A binder for this C4-type zinc ribbon domain-containing protein, from Verrucomicrobiota, has to match a chemically mixed surface. Prolines, isoleucines and a tyrosine offer nonpolar contact, but they lie between a helix bearing arginines and loops bearing acidic side chains. The problem is to cover the nonpolar part while accommodating charges of both signs. All structures and outcomes described here are predictions from a model, with no experimental test behind them.

Target sequence: MNELIRNLLKLQSLEFSKTAQDSEKEIEALRALVPPPILGHYDRLRARAKKGVSAVRNQVCTGCHVQVPRAVEINIMHGEDIQICENCGRYLYLPDASEPELPEVQPSGKAGVKTRRRPKAVAVA

Starting binder sequence: NKEKLKALEEIEKRLEELLDEAEKKKSLKEFKIRIRRFRRYVYRLFRKYGFEDSDAWLIDQMLKQMKKVFEKGDYKHMRRLARRYMRLLKEDDQ

Structure prediction before any mutation:
């Protein structure tokens, strides 16, 4: 996993924690490791209460549940550049195949309630 | 900010024209020239109206992905991608 993504994931876990105030020094240190344009985009998502980093599982961005192009998934696999979801803007990573984990489903997103999954055959856009 | 939104609408209009020409001409060489000109235009507007470095970064990501999709000949996807990125930029200015 790219070191930049690892830093963003750690930063996200601290900043979206209920105890974020207890981690101010570690947050400041992590933010200093992220290039300013990348941090700026992450902060815009955070200002809208959106997590800035999402896993890709089964070719889907787990943050917005829209399919990720195969070419983007391959680029993440090769680790050449940091990639974002073209639909929601979240930074993307591929978890290890054995990583069990709770999906970062954000149905309560700021843009309304359109992010409901599946049941109403909501478009996979 | 009304000025930034108007600038993004102008950029979006110019981008749609670029997409139309790209699909019509199907020339990678001309596409790269037009992309470079478009990027210069966008950066000039971004400086004029005080857009952030993260906005410029998003534009650069869009253009990078557009080139990859253009090379595969998937013009429908390229247009969808461009519109989605422009939406992300407009949402950030709210």
């Amino acid at each position: 996993m790219n070191e930049l993504i690892r830093n963003l994931l750690k930063l996200q876990s601290l900043e979206f924690s209920k105890t974020a105030q207890d981690s101010e020094k570690e947050i400041e240190a992590l933010r200093a490791l992220v290039p300013p344009p990348i941090l700026g985009h992450y902060d815009r998502l955070r200002a809208r209460a959106k997590k800035g980093v999402s896993a890709v599982r089964n070719q889907v961005c787990t943050g917005c549940h829209v399919q990720v192009p195969r070419a983007v998934e391959i680029n993440i696999m090769h680790g050449e550049d940091i990639q974002i979801c073209e639909n929601c803007g979240r930074y993307l990573y591929l978890p290890d195949a054995s990583e069990p984990e709770l999906p970062e489903v954000q149905p309560s997103g700021k843009a309304g309630v359109k992010t409901r999954r599946r049941p109403k055959a909501v478009a996979v856009a | 900010n009304k000025e930034k939104l108007k600038a993004l609408e102008e950029i979006e209009k110019r981008l749609e024209e670029l997409l139309d020409e790209a699909e019509k001409k199907k020339s990678l060489k001309e596409f790269k020239i037009r992309i470079r000109r478009f990027r210069r235009y966008v950066y000039r507007l971004f400086r004029k109206y005080g857009f952030e470095d993260s906005d410029a970064w998003l534009i650069d990501q869009m253009l990078k992905q557009m080139k990859k999709v253009f090379e595969k000949g998937d013009y429908k996807h390229m247009r969808r991608l461009a519109r989605r990125y422009m939406r992300l930029l407009k949402e950030d200015d709210q």

The starting binder meets the target through its third and fourth helices. Each step makes one or more swaps in the parent sequence, meaning the best design so far, and is compared with it. Residues belong to the binder unless identified as the target's.

## Step 1: L58F, K68R, Y85E

In helix 3, L58 rests against target H41 and K68 grazes target N75; in helix 4, Y85 lies on target I84 and E86. With all three swapped, the modelled interaction gets much weaker. No reliable pose emerges, and the swaps are dropped. Placing a glutamate beside target E86 is one plausible cause, though the swaps cannot be separated.

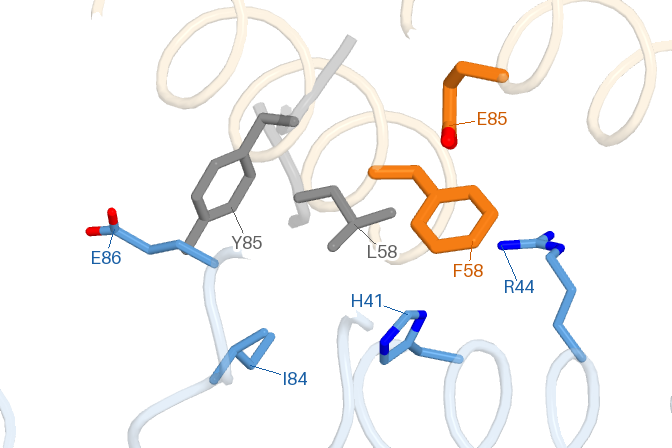
L58F and Y85E near target H41, R44, I84 and E86, with old side chains gray, new ones orange and target residues blue, as in all close-ups. Only one of the repeated predictions is pictured each time, with dashes for its possible hydrogen bonds; only those that persist from model to model count as bonds in the text.

## Step 2: S54R, Y85H

S54, in helix 3, nestles against target P37, G40 and H41 and hydrogen-bonds to target R44, while Y85 covers target I84 and E86. The variant scores below the parent sequence and is set aside. R54 hydrogen-bonds to target H41 but leaves P37 and brings positive charge close to R44, which may be repulsive. H85 only brushes the tyrosine's partners.

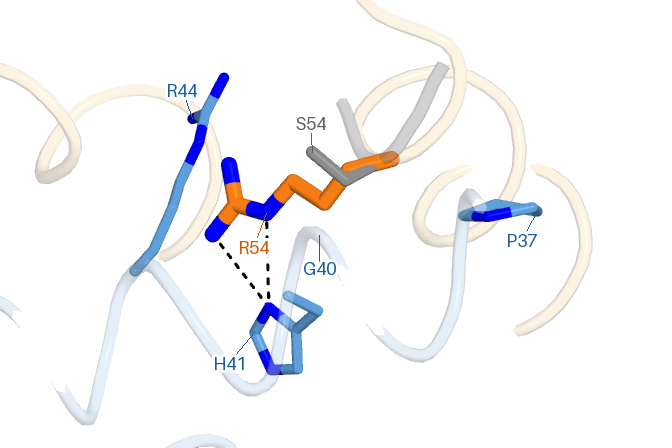
S54R beside target P37, G40, H41 and R44.

## Step 3: E91R, D92S

Near the end of helix 4, E91 lightly touches target R48 and D92 forms a salt bridge with target R44. Predicted affinity is lower after these swaps, so neither is kept. S92 retains contact with target R44, trading the salt bridge for a hydrogen bond, and R91 sits near the like-charged target R48. Removing two acids probably suits this basic patch poorly.

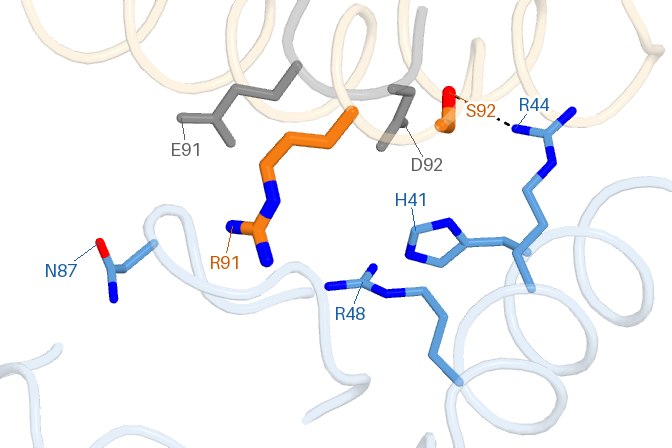
E91R and D92S with target H41, R44, R48 and N87.

## Step 4: S54D, L88Y, D92N

S54 and D92 both engage target R44, and L88, in helix 4, lies against target C88 and G89. This combination scores far below the parent sequence, which stands. The model cannot place it with confidence. Tyrosine may be too bulky for that target loop, and asparagine cannot form the salt bridge, but S54D could also be responsible.

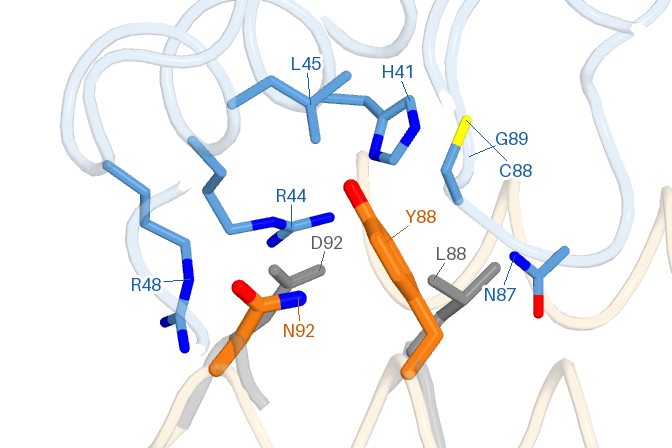
L88Y and D92N overlaid on the parent's pose, near target R44, C88 and G89.

## Step 5: L88I

Here L88, which contacts target C88 and G89, is exchanged for its isomer. The modelled interaction gets stronger, and L88I enters the parent sequence. I88 keeps the contact with target C88 but not G89, while W57 in helix 3 gains contact with target H41. The swap alone earns the credit, perhaps because branching nearer the backbone lets the helices settle differently.

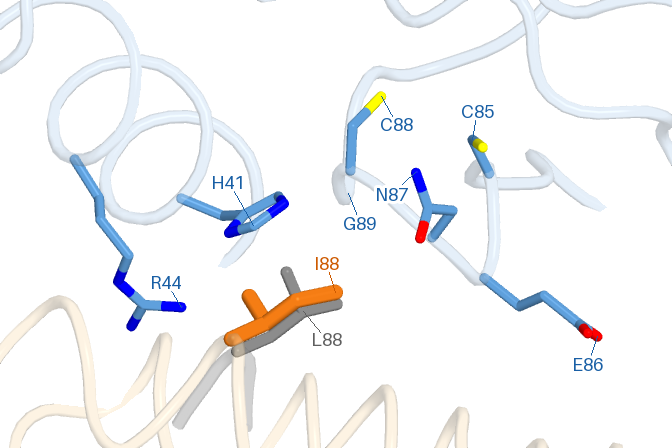
L88I beside target N87, C88 and G89.

## Step 6: S54D, Q61T, D92S

S54 and D92 flank target R44, and Q61, in helix 3, just reaches target I82. Predicted affinity is much lower, with no dependable pose, and the swaps are discarded. Although aspartate might seem a natural partner for target R44, both variants carrying S54D fail. The snug space by target G40 may not accept it, though other swaps accompany it each time.

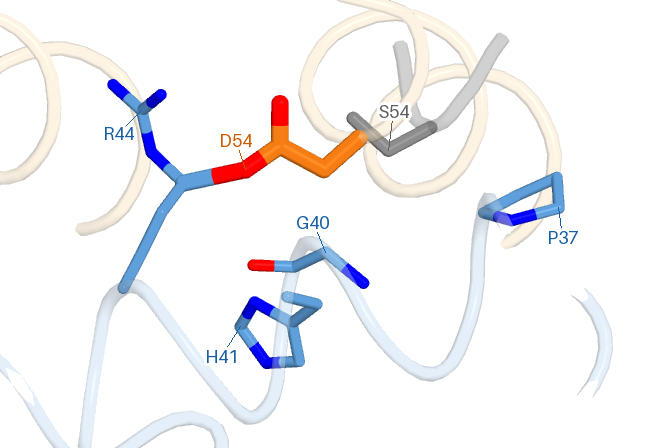
S54D beside target P37, G40, H41 and R44.

## Step 7: L58D, H77Y, Q94E

L58 contacts target H41. H77, in helix 4, rests on target P69 and hydrogen-bonds to target E86, whereas the terminal Q94 has no lasting partner. The variant scores far below the parent sequence and is rejected. No convincing complex forms, possibly because aspartate puts charge into a packed position or tyrosine cannot reproduce the histidine's bond.

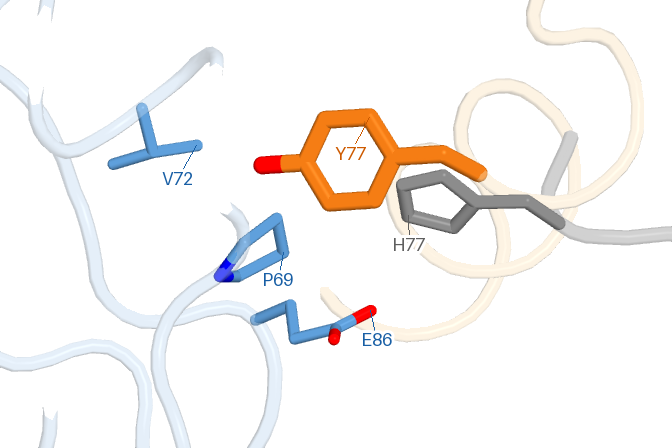
H77Y near target P69, V72 and E86.

## Step 8: W57N, R84K

W57 spans target P37, I38, H41, I84 and Y91, and R84, in helix 4, forms a salt bridge with target E86. The modelled interaction gets far weaker, leaving the parent sequence unchanged. The pose becomes uncertain. Lysine preserves the charge, so the likelier cause is that a small polar asparagine cannot cover the tryptophan's largely nonpolar patch.

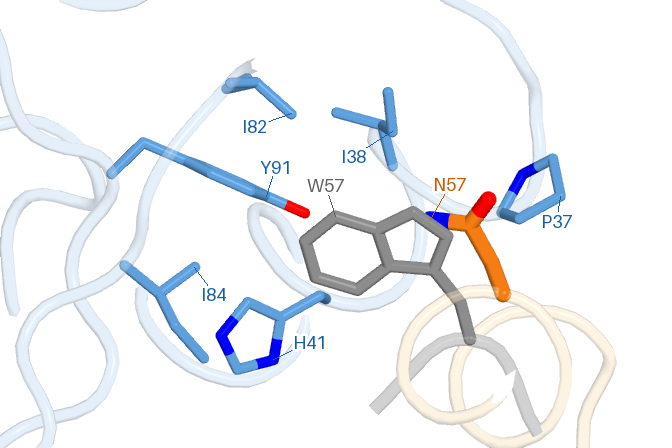
W57N among target P37, I38, H41, I82, I84 and Y91.

## Step 9: S54W, L58Y

S54 and L58 sit one helical turn apart, both against target H41. With aromatic rings at both positions, predicted affinity is far lower, and the pair is dropped. The model finds no trustworthy placement, which suggests too little room for this much bulk against the target helix.

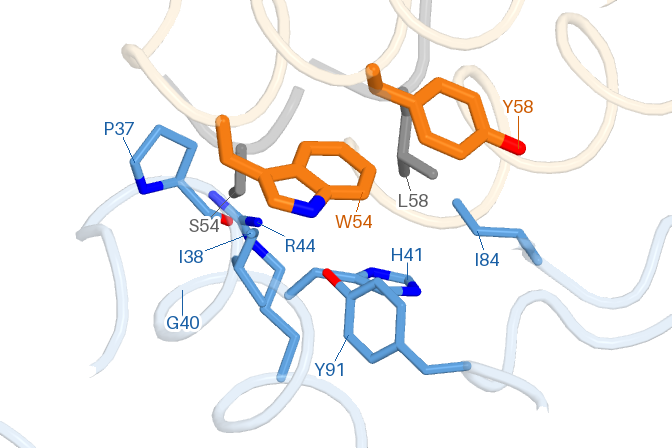
S54W and L58Y near target P37, G40, H41 and R44.

## Step 10: Y85E, D93E

Y85 lies on target I84 and E86, while D93, at the end of helix 4, skims target R48. The result scores well below the parent sequence, by a large margin, and is not retained. It lacks a reliable pose. Since D93E is conservative and peripheral, suspicion falls, as in step 1, on repulsion between E85 and target E86.

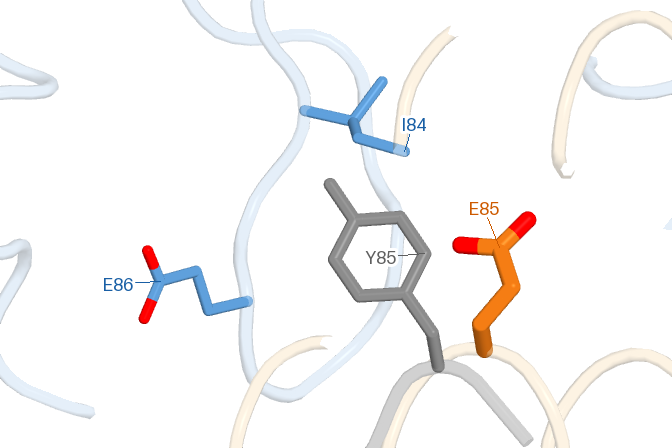
Y85E beside target I84 and E86.

## Step 11: D53Y, W57G

D53, in helix 3, touches target P37, at the edge of the patch covered by W57. These swaps make the modelled interaction much weaker and go no further. No pose is well supported. Glycine removes the entire ring system and tends to loosen helices, a loss that a tyrosine one turn away apparently cannot offset.

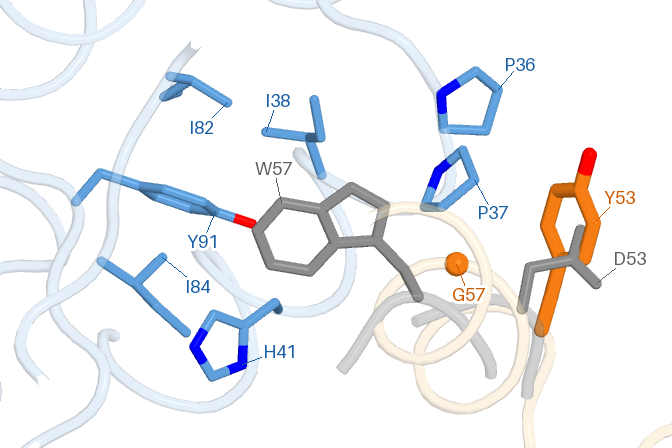
D53Y and W57G near target P37, I38, H41, I84 and Y91.

## Step 12: S54W, R87Y

S54 fits against the target helix at G40, and R87, in helix 4, hydrogen-bonds to target N87, including its backbone. Predicted affinity is much lower, so the parent sequence stays. The binder again has no settled position. Crowding by W54 would agree with step 9, but losing the arginine's bonds could matter too.

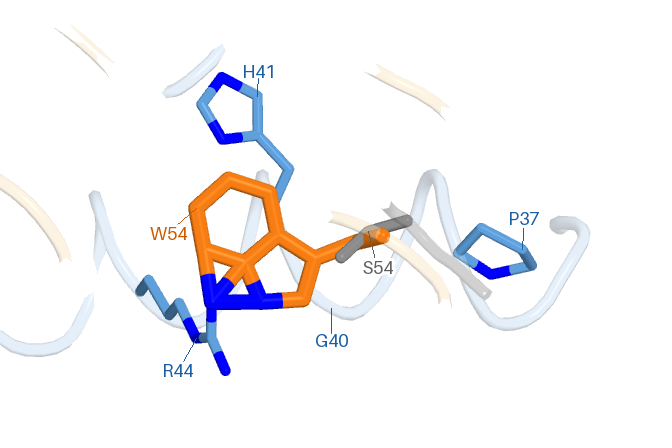
S54W beside target P37, G40, H41 and R44.

## Step 13: K72R, R84M

K72, in helix 3, grazes target A71, and R84 pairs with target E86. The variant scores far below the parent sequence and is discarded. R72 makes the same faint contact, while M84 lies on target E86 and N87 without a salt bridge. Y85 loses contact with target E86, I88 with target C88, and R87 gives up a hydrogen bond to target N87. The salt bridge thus probably steadies helix 4.

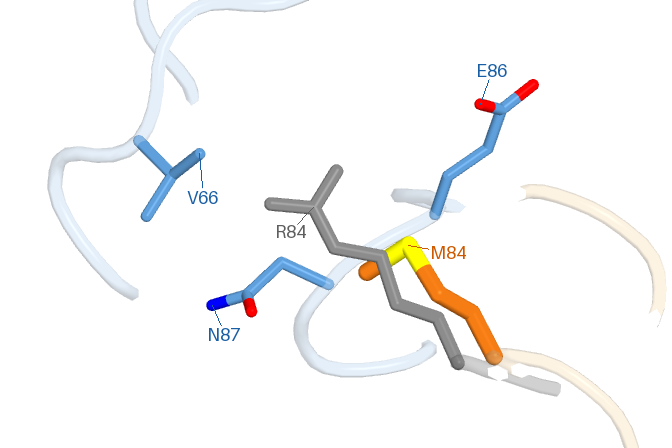
R84M near target V66, E86 and N87.

## Step 14: I33R, Y85H

I33, in helix 2, has no persistent target contact, and Y85 lies on target I84 and E86. Predicted affinity is higher, and both swaps are carried forward. R33 stays off the target, and H85 rests on target E86 alone. R84 gains a hydrogen bond to target N87, and backbone hydrogen bonds link S54 to target R44 and I88 to target R48. A small shift in seating may explain the gain, though neither swap is isolated. The loss in step 2 now seems more likely due to S54R.

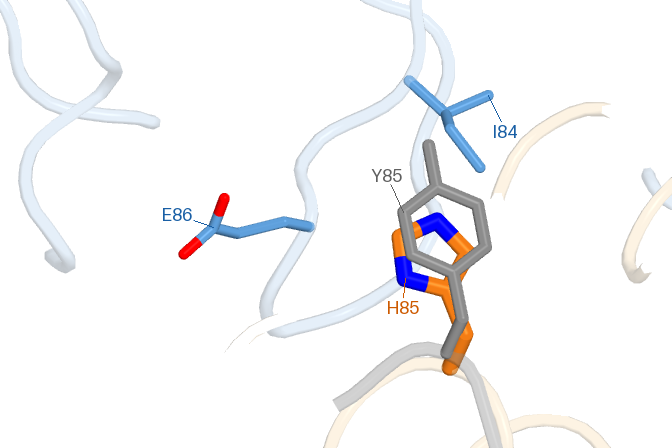
Y85H beside target I84 and E86.

## Step 15: L18F, R34A, W57F

L18 and R34, in helices 1 and 2, make no regular target contact, whereas W57 covers the nonpolar patch. The modelled interaction gets weaker, and the set is dropped. F57 keeps target I38, H41, I84 and Y91, and exchanges P37 for I82. S54 also loses target P37 and its backbone bond to R44, and R84 its bond to target N87. Either the smaller ring or an indirect effect of the distant swaps could be responsible.

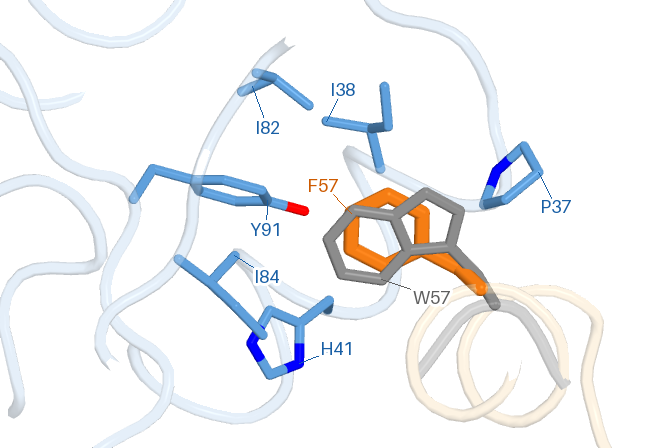
W57F among target P37, I38, H41, I82, I84 and Y91.

## Step 16: W57F, Q65R, D93N

W57 occupies the nonpolar patch, Q65 in helix 3 now only brushes target V72 and Q83, and D93 has no stable partner. This variant scores above the parent sequence and replaces it. F57 contacts target I38, I82 and Y91, and N93 grazes target R44. R65 lies on target V72 and forms a salt bridge with target E86, while Q61 gains a hydrogen bond to the backbone of target I82. Since W57F appears in both a loss and a gain, the new salt bridge is the more plausible benefit, though it is not tested alone.

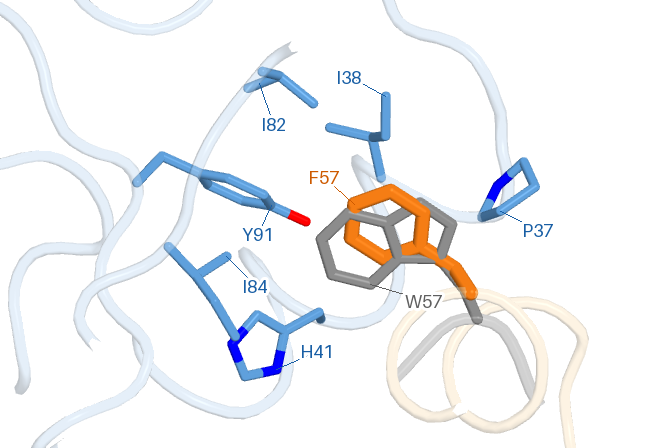
W57F with target P37, I38, H41, I82, I84 and Y91.

## Step 17: F57Q, L58N, R65M

F57 and L58 supply nonpolar contact along helix 3, and R65 pairs with target E86. Predicted affinity is far lower, and none of the swaps is kept. There is no credible pose, probably because two hydrophobic side chains and a salt bridge disappear together.

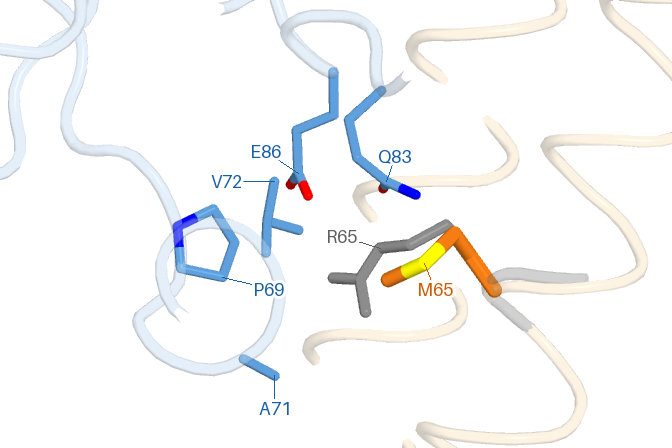
R65M overlaid on the parent's pose, near target V72, Q83 and E86.

## Step 18: Q61N, R84M, E91F

Q61 hydrogen-bonds to the backbone of target I82, R84 pairs with target E86, and E91 makes a backbone hydrogen bond with target R48. The modelled interaction gets much weaker, so the parent sequence holds. The complex cannot be reliably placed. Losing the R84 salt bridge echoes step 13, although the shorter N61 and uncharged F91 may contribute.

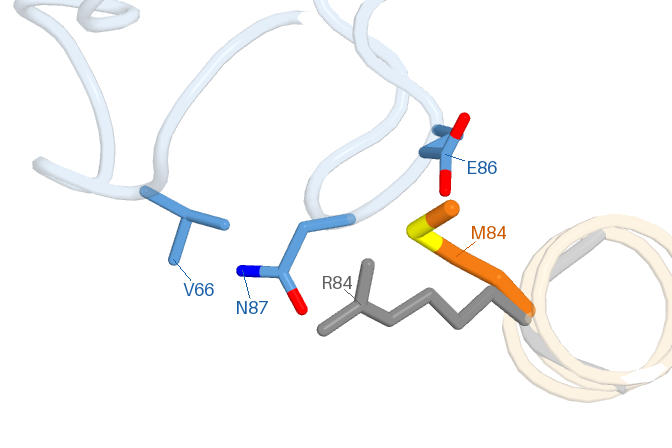
R84M overlaid on the parent's pose, near target V66, E86 and N87.

## The resulting design

The best design comes from step 16 and carries I33R, W57F, Q65R, Y85H, L88I and D93N. It scores far above the starting binder, and its interface is predicted with confidence.

Final binder sequence: NKEKLKALEEIEKRLEELLDEAEKKKSLKEFKRRIRRFRRYVYRLFRKYGFEDSDAFLIDQMLKRMKKVFEKGDYKHMRRLARRHMRILKEDNQ

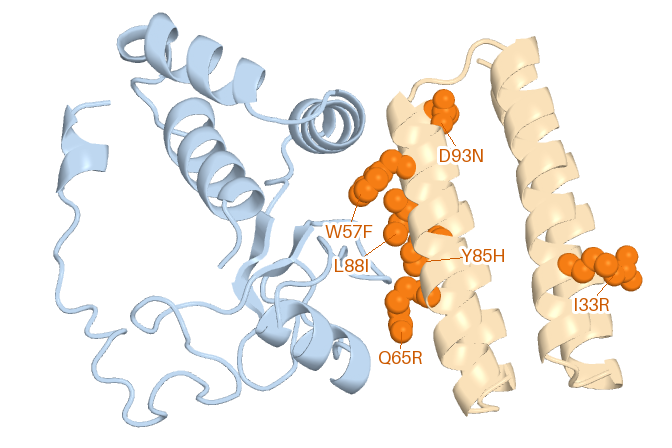
The final complex, with the target pale blue, the binder pale orange and side chains that differ from the start as orange spheres.

## What the target wants from a binder

On helix 3, the predictions favor an aromatic ring at 57, phenylalanine or tryptophan, over the patch around target I38 and Y91. Beside it, they favor a small serine at 54 and leucine at 58 against target H41. At 88 on helix 4, they prefer isoleucine to leucine against target C88, the only gain traced to a single swap.

Around this center, the favored charges complement the target's. Arginines at 65 and 84 and histidines at 77 and 85 surround target E86, K64 pairs with target D81, and R87 hydrogen-bonds to target N87. Acidic D55 and D92 face target R44 and R48.

The predictions argue against small or polar residues at 57, bulk or charge at 54, and aromatic or polar replacements at 58. They also disfavor glutamate at 85, loss of arginine at 84, and removal of the acids at 91 and 92. These cautions all rest on combined swaps, so the share of each position remains an inference.